# Greasy Core, Polar Rim: Reading a Nanobody Interface on the Molybdenum Cofactor Carrier

The target here is a bacterial molybdenum cofactor carrier, a protein that binds the molybdenum cofactor. The site poses a mixed chemical problem. Its middle is greasy, with leucines and valines from a strand and neighboring helices. Around them lie charged side chains, a tryptophan, a histidine, and loops rich in serine and proline. A binder has to cover the greasy part without stranding its own polar groups there, and still satisfy the polar rim.

The binder is a nanobody, numbered sequentially along its chain rather than by an antibody scheme. All structures and all changes in binding described below were computed, not measured.

Target sequence: MPRGKVKIVSGGQTGVDRAALHAAREVGLAIGGWCPKGRLAEDGVIPPDLPLQETDSEDYAVRTEKNVLDSDGTLVISEGPLQGGTELTVKLALRHGKPLTVVNIASPPDVAALTRWVRDHGIRVLNVAGPRESSRPGIYAAARRYLREVFRRLSETPKE

Starting nanobody sequence: QVQLQESGGGLVQAGESLRLSCAASGGTSNILIMGWFRQAPGKEREFVASIIWVVGKKYAMDFVKGRFTISRDNSKNTLYLQMNSLKPEDTAVYYCAAAKYVTRVSSEDTYQYWGQGTQVTVSS

Computed backbone of the complex, before any changes:
């Protein structure tokens, strides 16, 4: 992993997971993460150009926990009530004492504030989670727009 | 800029109840956790209880279990602490606190925003 740059990981699901990986790649950040055995997602097999590792289980929860544990902090992007795997991600981050923030994509924090959070907590591997596209239609596009700006700033070397 | 305003403190007799309120305003859309701390005279500020705003998960110290209940009203951005069966040892300034990110829910260092505090005095 490049010195001074953050690596972005997710479960590879549609919606926020996919948006994070695409946004990070577009700005030149390293990407990765755990996905279910068989590269399962709601839209079929996760495209092979996404460098995700498979767990031994088809269970989404197994890879969700691995992504929390194998990262330095978790960013959840959401709109509306947390459900399913997104709610599980929050509970797992709290259980394992990992830095956690939850962004309401309808009213997100300033990009500078979020990048400061990442840097202040020494996060070198950032796990990103949120709803799948079927649960929040339009979340992929909204998350990708916001994350591109956050990740662009994270890809820059901090002054001093 | 998140601002927190506590209310509901006062002087009560042992065995009585109080309900504290904390209204949050300014920049509240991404608050992840809100909670209560207290500081008795001559002691360090200590964690009492908190709630993870987005999922409603509650945390409380053992010394208040069964007596204090934390709750929230999302529509009013207001946190509550219902304090029953009050004891003289509950006498303290009670502080509302909030954060937009969490590592350890009971750690003072987790919380970014603090109210001015409200005095609770329990006489024997």

In the starting model, CDR1 placed L32 on the target's L100 and V102, while S29 and N30 hydrogen bonded near the target's S107. CDR2 supplied I52, V54 and V55 to the greasy patch around the target's L82, V90 and L94. CDR3 ran beside the target's strand, with Y101 near W117 and H121. This design was the first parent sequence.

## 1. V55G

The first variant carried the swap V55G in CDR2, and its predicted affinity was far lower. In the parent sequence, V55 lay against the target's L82, E87 and V90. Glycine has no side chain to cover them, which probably explains why the model found no reliable placement for G55. The parent sequence stayed as it was.

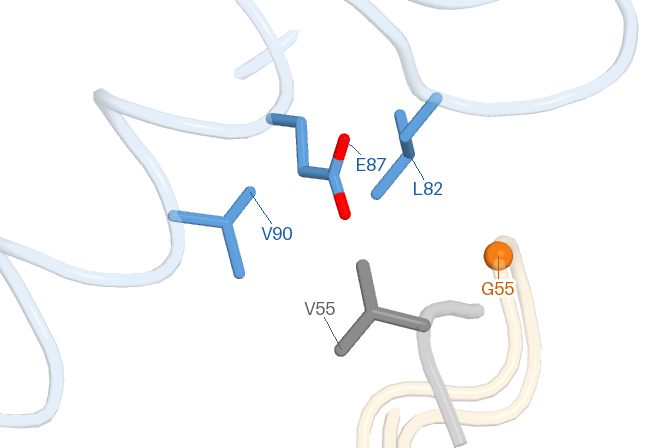
Close-up of V55G, with the old side chain in gray, the new residue in orange and the target's L82, E87 and V90 in blue. Here and below, any dashes link polar atoms that lie close in one sampled model; a bond that most other predictions lack is treated as absent in the text.

## 2. V54G

Next came V54G, one position earlier in CDR2. This variant scored far below the parent sequence. V54 had rested on the target's L82 and V102, both greasy. Glycine offers nothing to fill that space, a likely reason that the predicted contact could not be placed with confidence. V54 was kept.

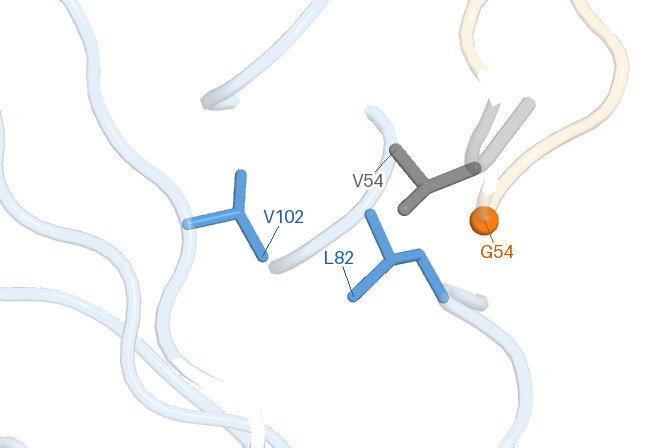
Close-up of V54G beside the target's L82 and V102.

## 3. I52M

The swap I52M, also in CDR2, was expected to reduce affinity greatly. I52 had sat against the target's L94, and the model gave M52 no dependable position. Both side chains are greasy, so lost greasiness cannot be the cause. Methionine's more flexible chain may be harder to hold in place, but the contacts do not settle the question. I52 stayed.

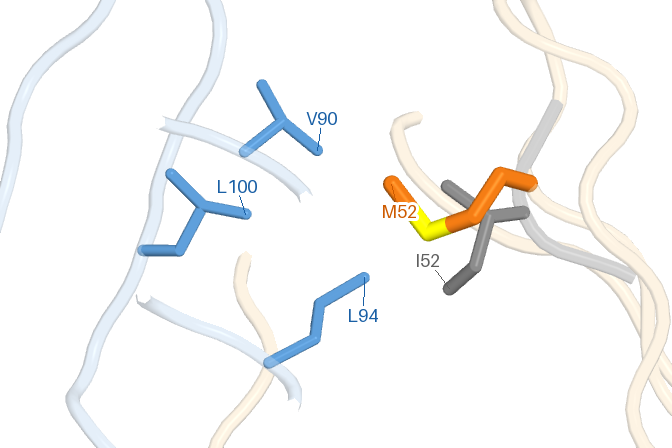
Close-up of I52M, with the target's V90, L94 and L100.

## 4. V55A

V55A returned to position 55 with a small greasy side chain instead of none. Predicted affinity again fell far below that of the parent sequence. Valine's contacts with the target's L82, E87 and V90 had no trustworthy replacement in the model. Alanine's single methyl group is probably too small to cover this patch. V55 remained.

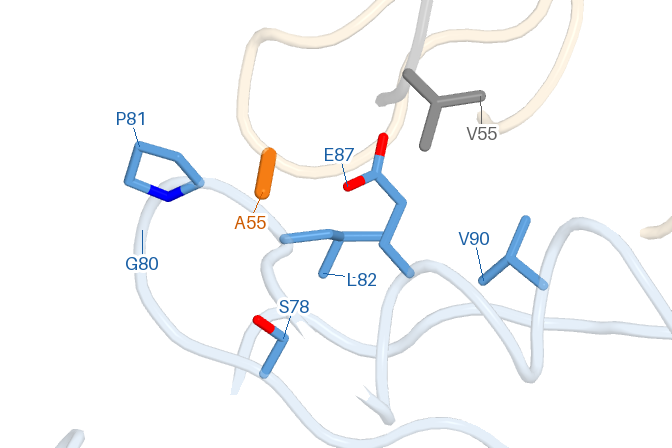
Close-up of V55A, laid onto the earlier design's pose, with the target's S78, G80, P81, L82, E87 and V90.

## 5. K100R

In CDR3, the swap K100R left predicted affinity about level with the parent sequence. The binder's backbone at position 100 hydrogen bonded to the target's T101 both before and after. Lysine and arginine are both long and positively charged, so a near tie is unsurprising. With no clear gain, K100 was retained.

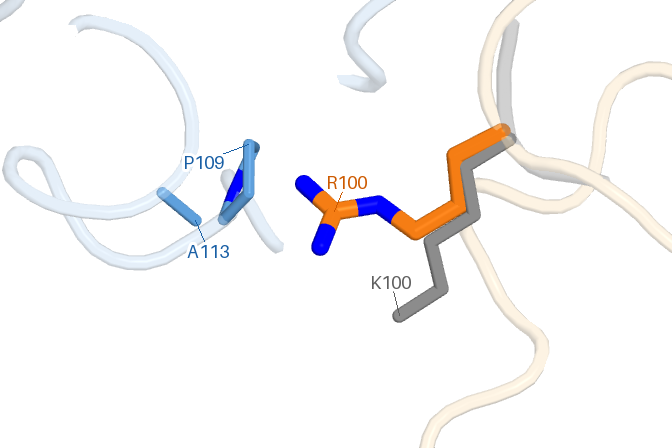
Close-up of K100R near the target's P109 and A113.

## 6. S29W

S29W put a large aromatic side chain into CDR1, and the variant scored far below the parent sequence. The small S29 side chain had hydrogen bonded to the target's S107, including its backbone. No confident arrangement emerged for W29. Tryptophan's bulk is a plausible culprit where a small polar group had fitted. S29 was kept.

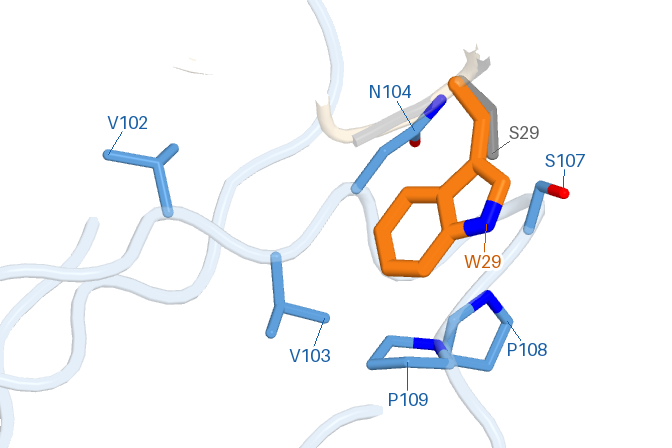
Close-up of S29W, laid onto the earlier design's pose, with the target's V102, V103, N104, S107, P108 and P109.

## 7. T103W

With T103W, in CDR3, predicted affinity was lower than for the parent sequence. T103 had made only slight contact with the target's G97, K98, P99 and H121, whereas W103 lay firmly against P99 and H121. Elsewhere, the binder's V54 lost its contact with the target's V102. The larger ring may have gained local contact at the expense of the fit in CDR2. T103 stayed.

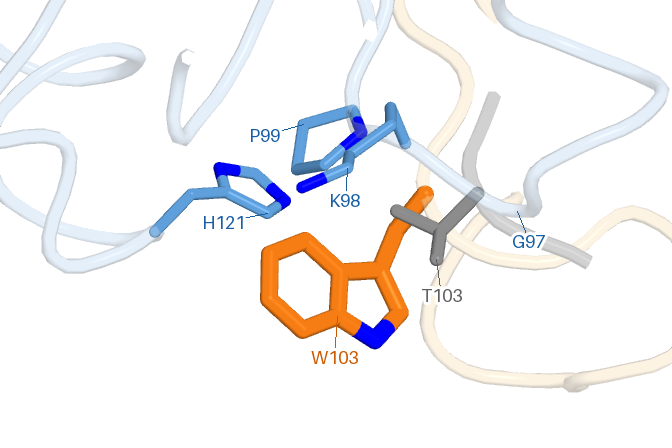
Close-up of T103W, with the target's G97, K98, P99 and H121.

## 8. Y101W

Y101W exchanged one CDR3 aromatic for another and was predicted to bind better than the parent sequence. Both residues lay against the target's T101, W117 and H121, so the listed contacts do not account for the gain. Shedding tyrosine's hydroxyl may have helped, but that is only a possibility. Y101W was carried forward into a new parent sequence.

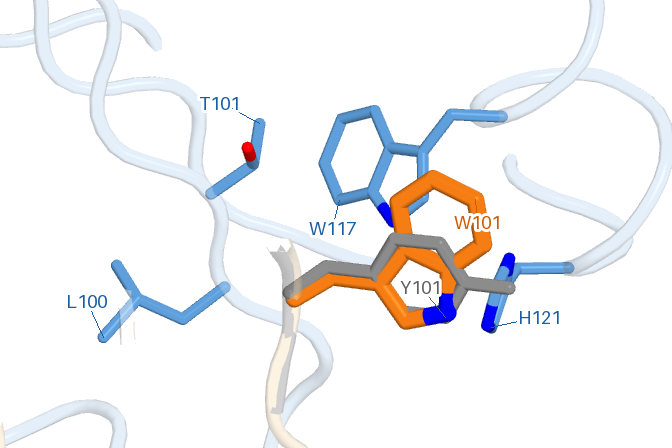
Close-up of Y101W, with the target's L100, T101, W117 and H121.

## 9. T103P

The swap T103P was made beside the newly adopted W101, and it was expected to reduce affinity greatly. In this parent sequence, T103 touched the target's P99. The model could not place P103 with confidence. Proline restricts the backbone, which may have prevented CDR3 from keeping its shape. T103 was retained.

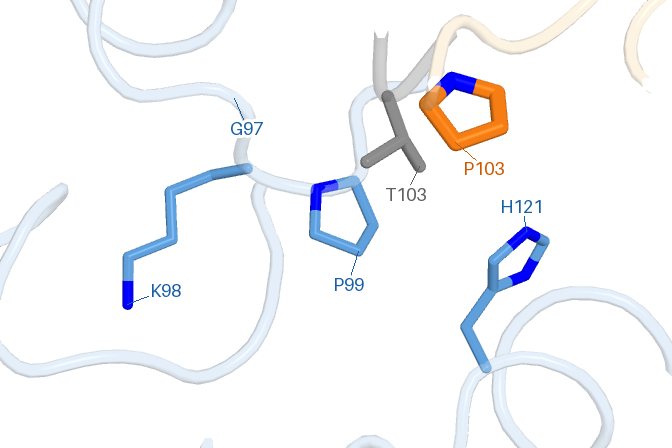
Close-up of T103P near the target's G97, K98, P99 and H121.

## 10. K100F

K100F replaced a charged CDR3 side chain with an aromatic one, and the variant scored above the parent sequence. The backbone hydrogen bond from position 100 to the target's T101 was present before and after, and the new ring had no listed contact of its own. Removing the positive charge may have helped, which would fit the earlier tie between lysine and arginine, but the contacts cannot confirm it. K100F joined Y101W in the parent sequence.

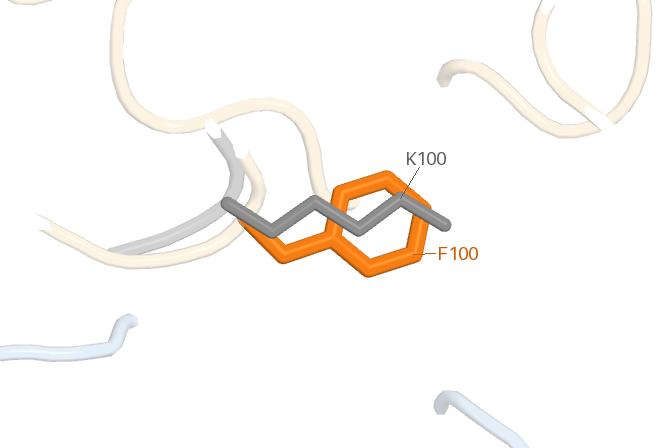
Close-up of K100F, where no target residue is close enough to be drawn.

## 11. W101F

W101F tested a smaller aromatic at position 101, and its predicted affinity was about the same as the parent's. F101 kept its contacts with the target's T101 and W117, gave up H121 and reached L114. T103 gained a hydrogen bond to the target's H121, while the binder's V102 lost its contact with L100. These gains and losses may roughly cancel. W101 stayed in place.

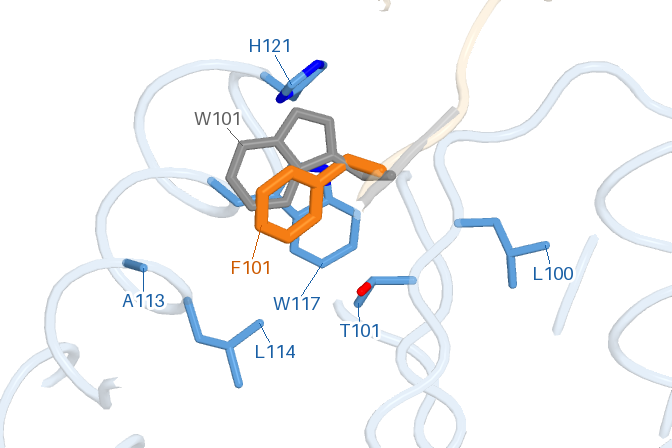
Close-up of W101F, with the target's L100, T101, A113, L114, W117 and H121.

## 12. V55I

V55I lengthened the greasy side chain at position 55, and it was expected to enhance affinity. In this parent sequence, V55 only grazed the target's L82, E87 and V90. I55 settled against L82 and K91, and the binder's V54 regained contact with the target's V102. Isoleucine's extra carbon probably fills the patch better, in keeping with the poor scores of glycine and alanine. V55I was adopted alongside Y101W and K100F.

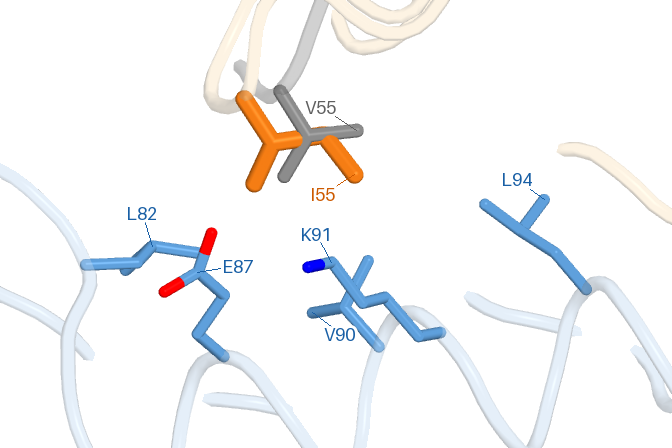
Close-up of V55I, with the target's L82, E87, V90, K91 and L94.

## 13. W101H

At position 101 again, W101H scored about level with the parent sequence. H101 still lay against the target's T101 and W117 but lost H121. Histidine keeps an aromatic ring, which may be enough to preserve most of what this position contributes. As there was no clear improvement, W101 was kept.

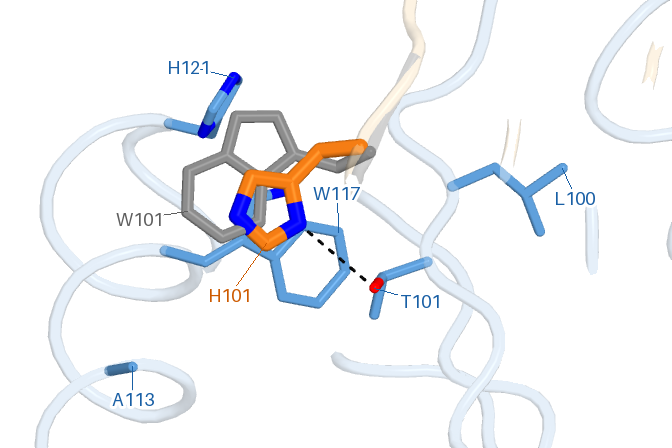
Close-up of W101H, with the target's L100, T101, A113, W117 and H121.

## 14. L32H

L32H placed a polar ring in CDR1, and predicted affinity dropped far below the parent's. L32 had covered the target's L100 and V102, two greasy strand residues. H32 had no reliable modelled position. Histidine's polarity is probably a poor match for that surface. L32 remained.

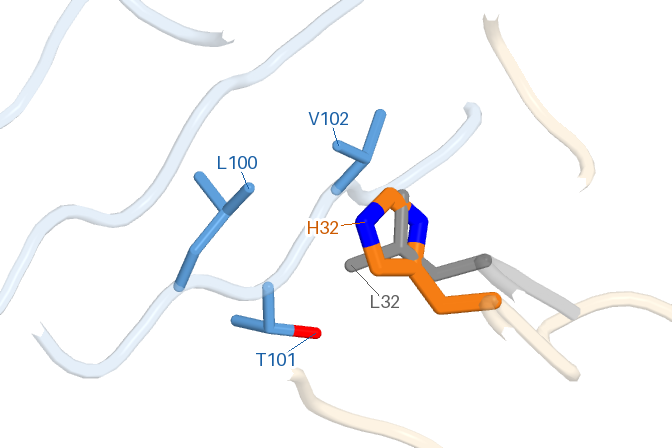
Close-up of L32H beside the target's L100, T101 and V102.

## 15. I55E

The swap I55E introduced a negative charge in CDR2, and the variant scored far below the parent sequence. I55 had touched the target's L82 and K91; E55 kept K91 but lost L82. Opposite charges attract, yet the contact with K91 did not rescue the prediction. The likely cost is placing a charged group where a greasy one had covered L82. I55 was kept.

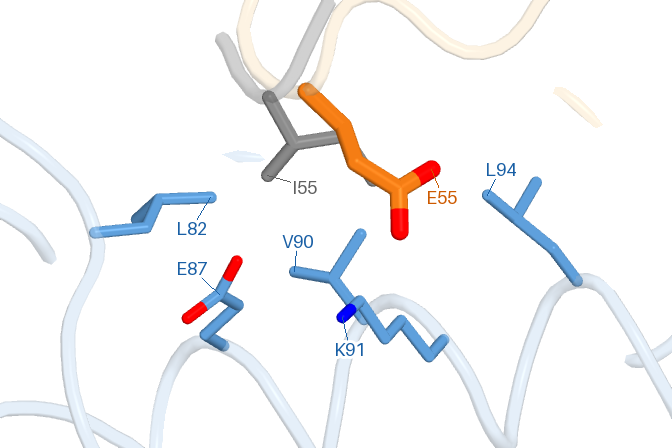
Close-up of I55E, with the target's L82, E87, V90, K91 and L94.

## 16. V54E

V54E brought the same kind of charge to the neighboring position, and predicted affinity was lower, though the drop was smaller than for I55E. V54 had lain against the target's L82 and V102, and E54 held on to L82 alone. A charged group is probably a poor partner for this greasy pair. V54 stayed, and so did the parent sequence.

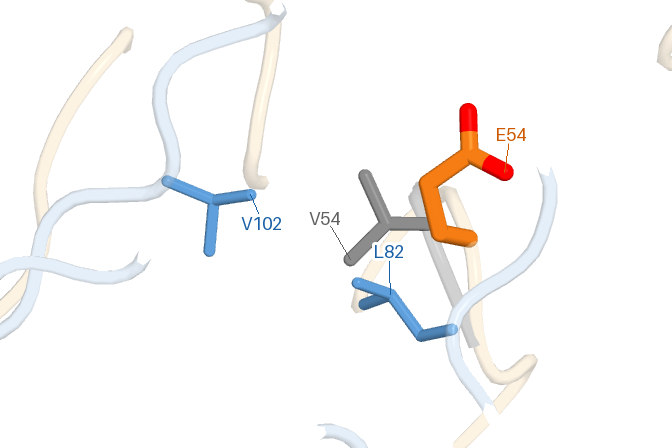
Close-up of V54E, with the target's L82 and V102.

## The overall best

The best design carried Y101W, K100F and V55I together, and its predicted affinity was far higher than that of the starting nanobody. Its modelled interface was confident, but whether it binds in reality is unknown.

Best nanobody sequence: QVQLQESGGGLVQAGESLRLSCAASGGTSNILIMGWFRQAPGKEREFVASIIWVIGKKYAMDFVKGRFTISRDNSKNTLYLQMNSLKPEDTAVYYCAAAFWVTRVSSEDTYQYWGQGTQVTVSS

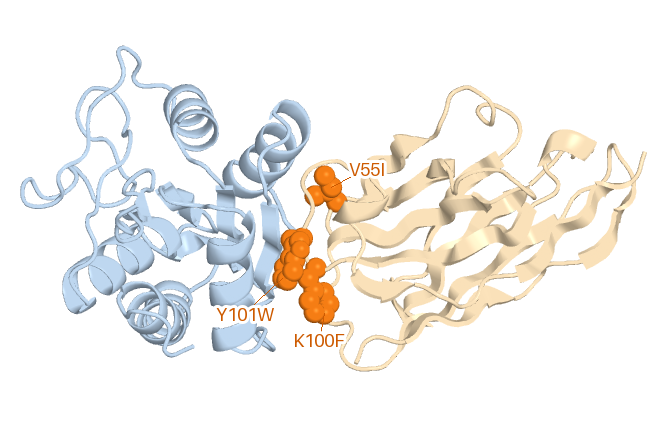
The whole complex, with the target in pale blue, the binder in pale orange and the side chains that differ from the start shown as orange spheres.

## What this target wants from a binder

The predictions favor a greasy CDR2. Position 55 wants a branched, greasy side chain: isoleucine scored above valine, while glycine, alanine and glutamate fell far behind. Position 54 favors valine over glycine or glutamate, and position 52 favors isoleucine over methionine, for reasons the contacts leave open.

In CDR1, leucine at 32 suits the target's L100 and V102 better than histidine does. Position 29 favors a small serine that can hydrogen bond to the target's S107, not a bulky tryptophan. N30 also hydrogen bonded there, to S107 and the backbone of N104, but it was never varied.

In CDR3, position 101 wants an aromatic ring near the target's T101 and W117. Tryptophan, phenylalanine and histidine came out nearly level, and tryptophan scored above the original tyrosine. Position 100 favors phenylalanine over lysine, with arginine no better than lysine, though its contacts do not show why. At 103, threonine is preferred to tryptophan and, by a wider margin, to proline. The binder's V102, also untested, paired with the target's L100 through the backbone.

The main things to avoid are charge or missing bulk against the greasy patch, and oversized or rigid residues where a small side chain already fits. More local contact did not guarantee a better prediction, as T103W showed, and some gains came without any visible change in contacts.